# Edits to a minibinder against a DUF3873 protein

The target is a DUF3873 domain-containing protein from Bacteroidales.

Target sequence: MTQNGISTTQRGQEQYEAFYYTHRGERVEQIMYDYRTEYGELFSVVAPTLKECRQKRDEWLAKKK

Starting binder sequence: MKKFRVSKEDLEAMRRIAARDGTDMTFYADDEGNWVVRVNGEVFESPESMKELDAMEERVRNMDLSFSARAALYQVLNIARAA

A model of the two together, with the target as the first chain:
Amino acid sequence: MTQNGISTTQRGQEQYEAFYYTHRGERVEQIMYDYRTEYGELFSVVAPTLKECRQKRDEWLAKKK
Amino acid sequence: MKKFRVSKEDLEAMRRIAARDGTDMTFYADDEGNWVVRVNGEVFESPESMKELDAMEERVRNMDLSFSARAALYQVLNIARAA
């Protein structure tokens, strides 16, 4: 997903990886999500589920012209 | 708590995430939840508007950051947005 501080996500692809931490005794899970457009622009977001990550990606794509 | 604030406890949790891969980041919050995160010569601090928060998110998106640094920083922005 990331190598030498650079996203390895290829054009037209998504990559994601869960990460976890403990907050006030509770386990918190988040998804680190990358998507790269066919033109090479990278979208990145953190959200609790893959569904939310994809929704945010679609919103971001819709704002682009 | 005021808008876009991140507690000391939440910021400490994010510092621990970032430390997992040894990224040189600094995290600071005062008792009011005003916060600063510094990484790779960039400074991110508690914003005063949603527009400023969105601009910070775009800045993070355009940085070359390790996995742990990206995860921590995006989560700081998420917590600030939800505040």

All structures and effects on binding described here are computed predictions, not measurements.

## Trial 1. V36T, D64N and Y74L

On this prediction, V36T, D64N and Y74L together would make binding stronger. In the binder's third helix, L74 keeps the tyrosine's contacts with target M32, S44 and V46 and adds V45, a largely nonpolar patch that plausibly suits leucine. Binder strand position 36 stays off the interface, loop position 64 still grazes target G5 and I6, and binder R61 loses target L42. No edit can be credited alone, and all three enter the working design.

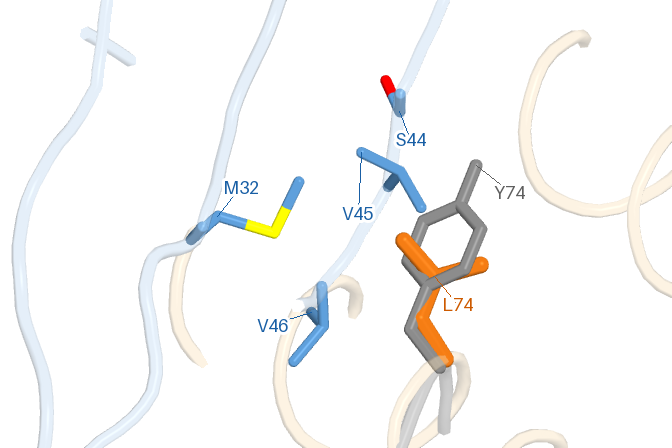
Y74L beside target M32, S44, V45 and V46, with the old side chain gray, the new one orange and target residues blue. These views use one predicted model apiece and draw its polar contacts as dashes; the text counts only contacts that most of the models share.

## Trial 2. V76I

The sequence containing V76I is predicted to bind more tightly. Neither side chain at this third-helix position makes a lasting target contact, so any benefit is presumably indirect, perhaps through better packing within the binder. The working design takes up I76.

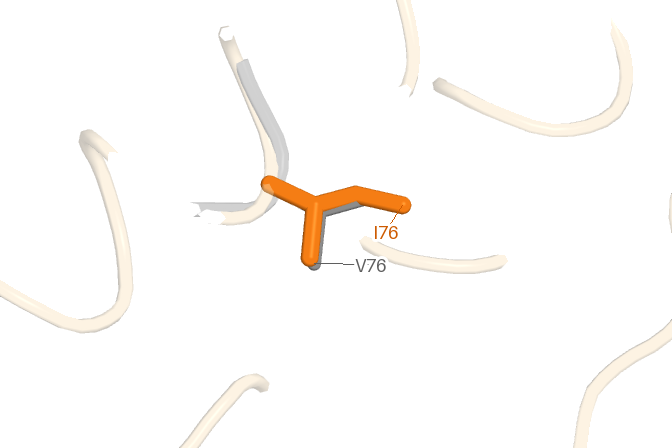
V76I, with no target residue near enough to be drawn.

## Trial 3. A71P

When introduced into this binder, A71P is predicted to impair binding severely. Proline lies against target F19 and M32 as alanine does, but binder R61 loses its packing on target S44, and binder F67 on target M32. Lacking a backbone amide hydrogen, proline probably distorts the third helix. A71 stays.

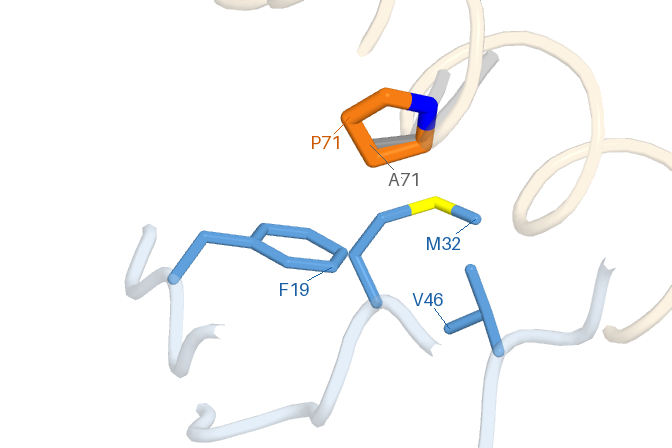
A71P with target F19, M32 and V46.

## Trial 4. R61N, S66H and A71N

R61N, S66H and A71N together would, on this prediction, make binding much weaker. In the working design, second-helix R61 lies against target F43 and S44 and hydrogen-bonds to the latter's backbone, loop residue S66 grazes target T2 and G5, and A71 meets target F19 and M32. The variant cannot be placed reliably on the target, so its contacts are unknown and no single edit can be blamed. None is kept.

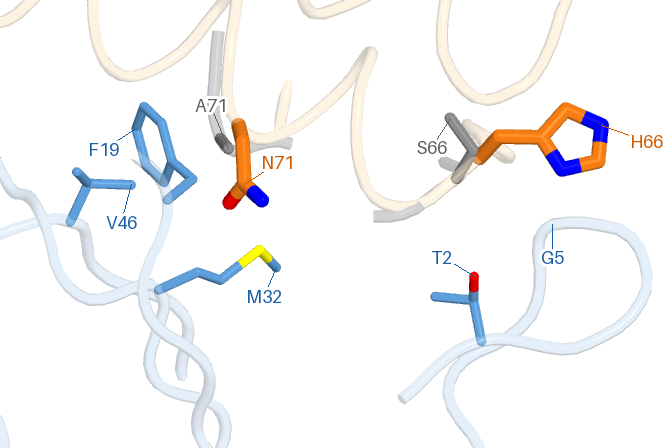
A71N and S66H with target T2, G5, F19, M32 and V46.

## Trial 5. L74I

The sequence containing L74I is expected to bind more loosely. Isoleucine touches the same target residues, M32, S44, V45 and V46, while contacts elsewhere are both gained and lost. The contacts give no clear cause, though branching next to the backbone may fit this helical site less well. L74 stays.

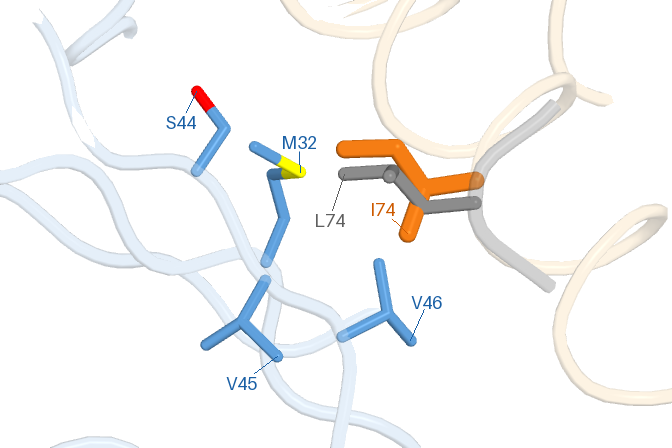
L74I with target M32, S44, V45 and V46.

## Trial 6. Q75A

In this binder, Q75A is predicted to impair binding. The third-helix glutamine hydrogen-bonds to target Y21 and rests against target Q30, whereas alanine only brushes target F19 and V46. Reaching those polar partners appears to take a longer side chain with a polar tip. Q75 is retained.

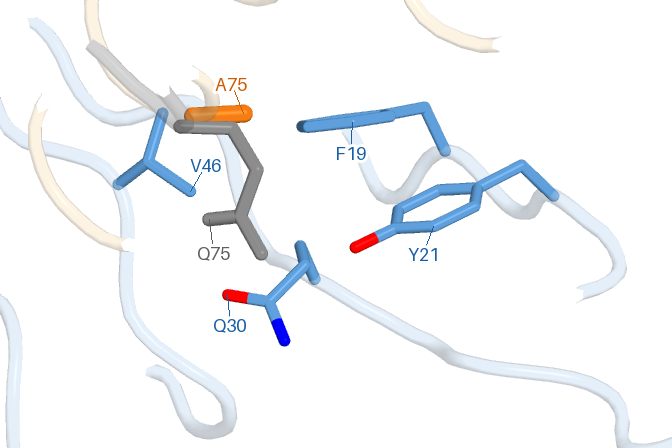
Q75A with target F19, Y21, Q30 and V46.

## Trial 7. S68L

On this prediction, S68L would make binding weaker. Serine, early in the third helix, has no persistent target contact. Leucine reaches target F19, and binder E9 gains packing against target R24. These additions do not explain the loss, but they suggest that simply touching F19 is not enough. The working design is unchanged.

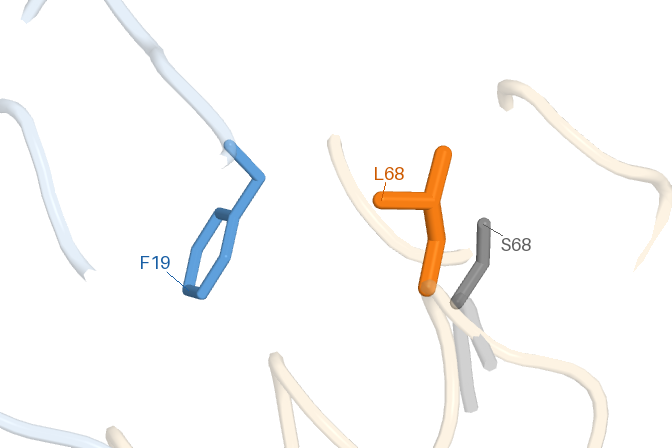
S68L with target F19.

## Trial 8. S66T

The sequence containing S66T is predicted to bind about as tightly as the working design. Both side chains in this binder loop only skim target T2 and G5, so the added methyl group seems to find little to pack against. S66 stays.

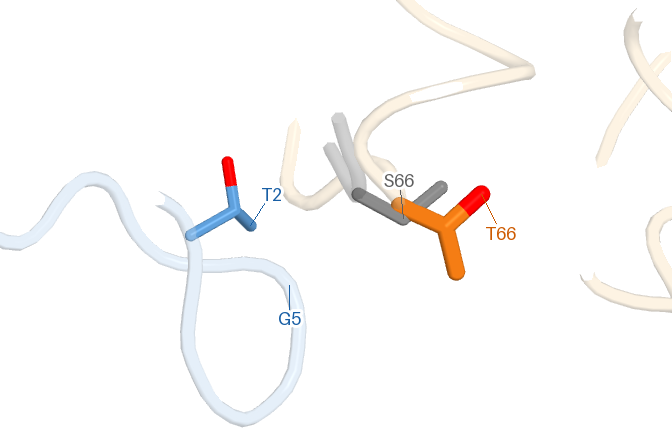
S66T with target T2 and G5.

## Trial 9. N64D, L65M and R70F

Introduced together, N64D, L65M and R70F are predicted to impair binding severely. Binder loop positions 64 and 65 lose touch with the target, giving up a backbone-to-backbone hydrogen bond between L65 and target G5. In the third helix, F70 keeps contact with target M32 and adds L42, but cannot replace arginine's salt bridge to target D34. Either lost polar link could matter, and the trial does not separate them. All three edits are dropped.

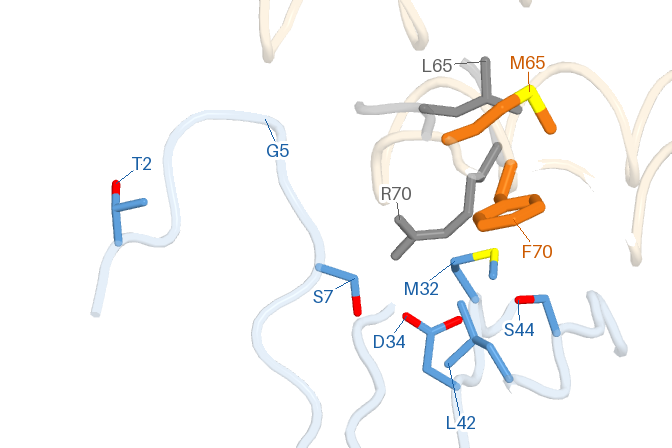
R70F and L65M with target T2, G5, S7, M32, D34, L42 and S44.

## Trial 10. A71Y

A71Y would make binding weaker on this prediction. Tyrosine keeps target F19 and M32, adds Y21 and V46, and hydrogen-bonds to target Q30. However, binder R70 loses its salt bridge to target D34. The ring may prevent the helix from sitting closely, at a cost its new contacts do not repay. A71 stays.

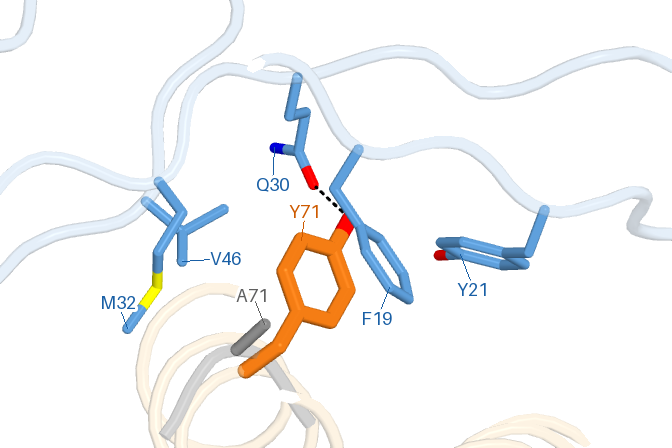
A71Y with target F19, Y21, Q30, M32 and V46.

## Trial 11. F67L

The sequence containing F67L is expected to bind more loosely. At the start of the third helix, phenylalanine lies against target M1, E17 and M32. Leucine keeps both methionines and forms a backbone hydrogen bond to target T2, but no longer reaches E17. The broader ring probably covers this surface better, and F67 is retained.

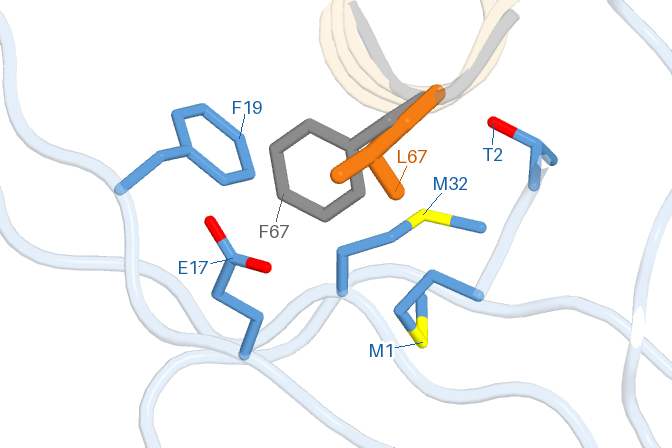
F67L with target M1, T2, E17, F19 and M32.

## Trial 12. A13N

When introduced into this binder, A13N has little predicted effect on binding. In the first helix, asparagine preserves alanine's contact with target Y21 and hydrogen-bonds to target H23, while binder D10 loses its own bond to that histidine. One bond apparently substitutes for the other. A13 stays.

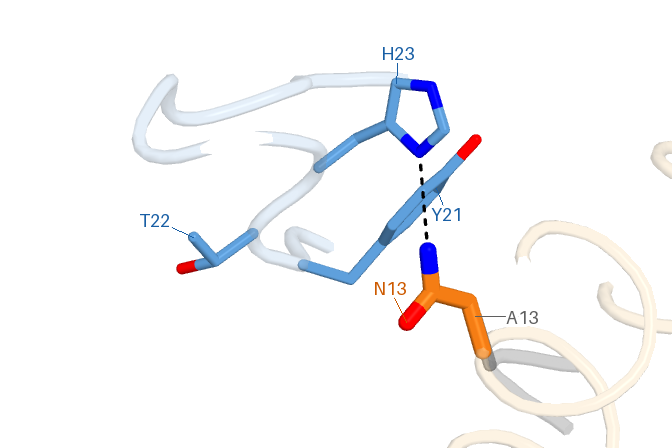
A13N with target Y21, T22 and H23.

## Trial 13. A71L

On this prediction, A71L would make binding weaker. Leucine still meets target F19 and M32, but binder I17, F67 and Q75 lose their packing on target F19, M1 and Q30, respectively. As with tyrosine, extra bulk seems to displace other contacts. Together with the proline result, this suggests that the site favors a small, helix-compatible residue. A71 is retained.

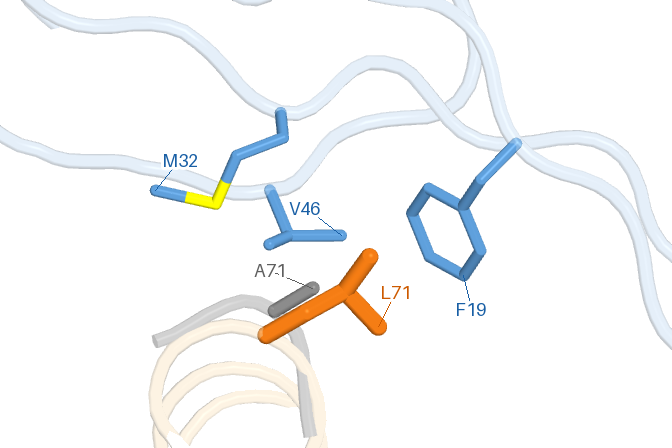
A71L with target F19, M32 and V46.

## Trial 14. D10M

The sequence containing D10M is predicted to bind with essentially unchanged tightness. This first-helix position trades a hydrogen bond to target H23 for packing against target Y21 and H23. The two kinds of contact appear to be worth about the same here, and D10 stays.

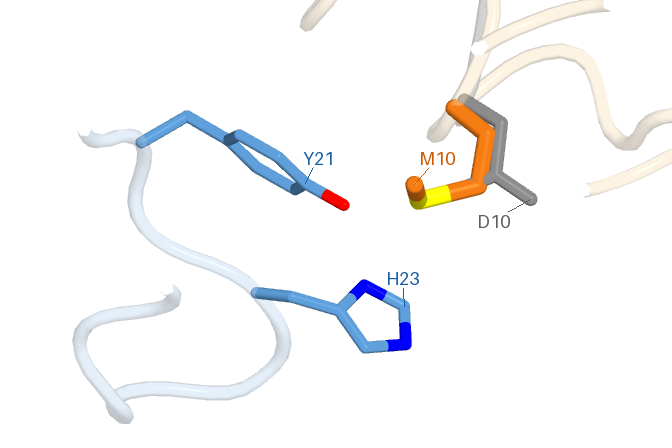
D10M with target Y21 and H23.

## Trial 15. S68W

In this binder, S68W is predicted to improve binding. Where serine makes no lasting contact, tryptophan spans target E17 and F19. Binder R20 gains a salt bridge to target E17, and binder F67 reaches target Y16, although binder E9 and I17 give up some contacts. The broad, flat indole may succeed by covering both target side chains, whereas leucine reached only F19. W68 joins the working design.

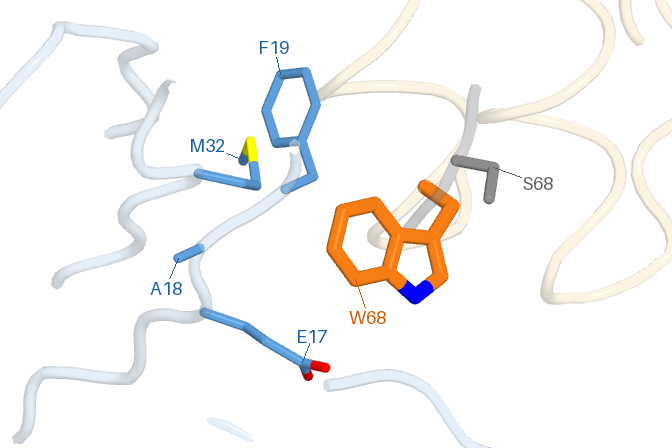
S68W with target E17, A18, F19 and M32.

## Trial 16. W68I

On this prediction, W68I would make binding much weaker. Isoleucine loses target E17 and only grazes target F19, and the salt bridge from binder R20 to target E17 disappears. Together with the leucine result, this suggests that the position rewards a large ring more than hydrophobicity alone. W68 stays.

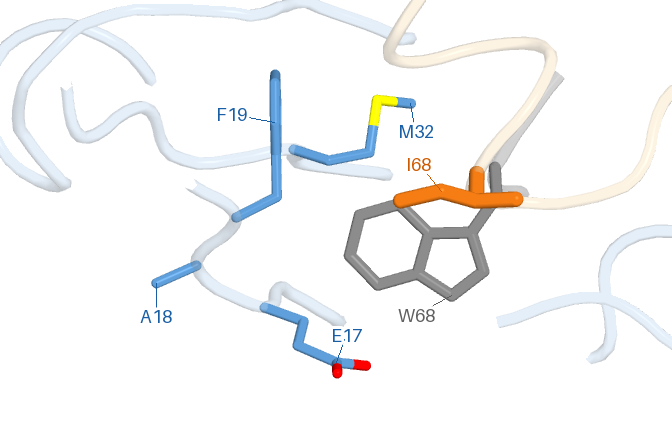
W68I with target E17, A18, F19 and M32.

## Trial 17. R61K, F67K and Q75A

The sequence containing R61K, F67K and Q75A is expected to bind more loosely. Binder K61 only brushes target F43 and S44, losing arginine's hydrogen bond to the S44 backbone. Binder K67 keeps target M32 but loses M1, T2, Y16 and D34, and it forms a salt bridge to target E17 while binder R20 loses its own. Binder A75 gives up hydrogen bonds to target Y21 and Q30. Q75A was unfavorable alone in trial 6, but each edit's share here is unresolved. None is kept.

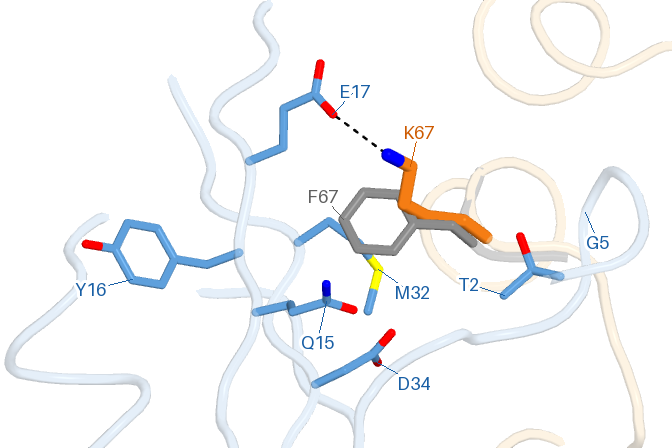
F67K with target T2, G5, Q15, Y16, E17, M32 and D34.

## Final design

The best design overall comes from trial 15 and carries V36T, D64N, S68W, Y74L and V76I. It is predicted to bind far more strongly than the starting binder, with a confidently modelled interface.

Final binder sequence: MKKFRVSKEDLEAMRRIAARDGTDMTFYADDEGNWTVRVNGEVFESPESMKELDAMEERVRNMNLSFWARAALLQILNIARAA

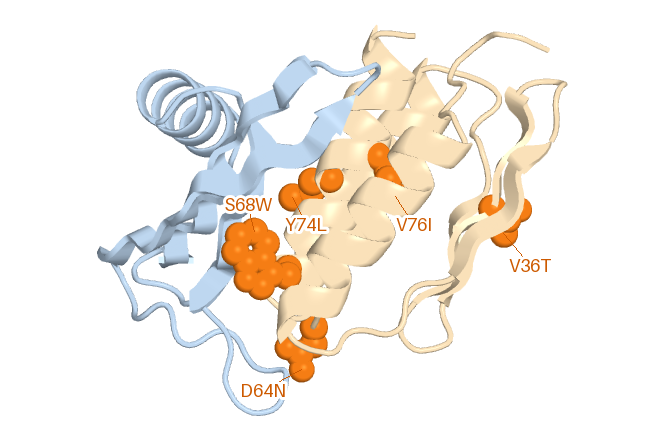
The final complex, with the target pale blue, the binder pale orange and side chains that differ from the start as orange spheres.

## What the target wants from a binder

The predictions favor a helix, here the binder's third, laid across the target's strands around F19, M32 and V46. They favor aromatic rings at binder positions 67 and 68, with tryptophan covering target E17 and F19, followed by a small alanine at 71, leucine over isoleucine at 74, and glutamine at 75 to reach target Y21 and Q30. Isoleucine at 76 appears to help indirectly.

Binder R70 pairs with target D34, and binder R61 bonds to the backbone of target S44. Both seem worth keeping, although they were changed only alongside other edits. Binder positions 10, 13 and 66 tolerate the substitutions tried, without a predicted gain.

The predictions disfavor proline or bulk at binder position 71, aliphatic replacements at 67 and 68, and shortening 75 to alanine. Extra contacts alone are a poor guide, particularly when they come at the expense of existing ones.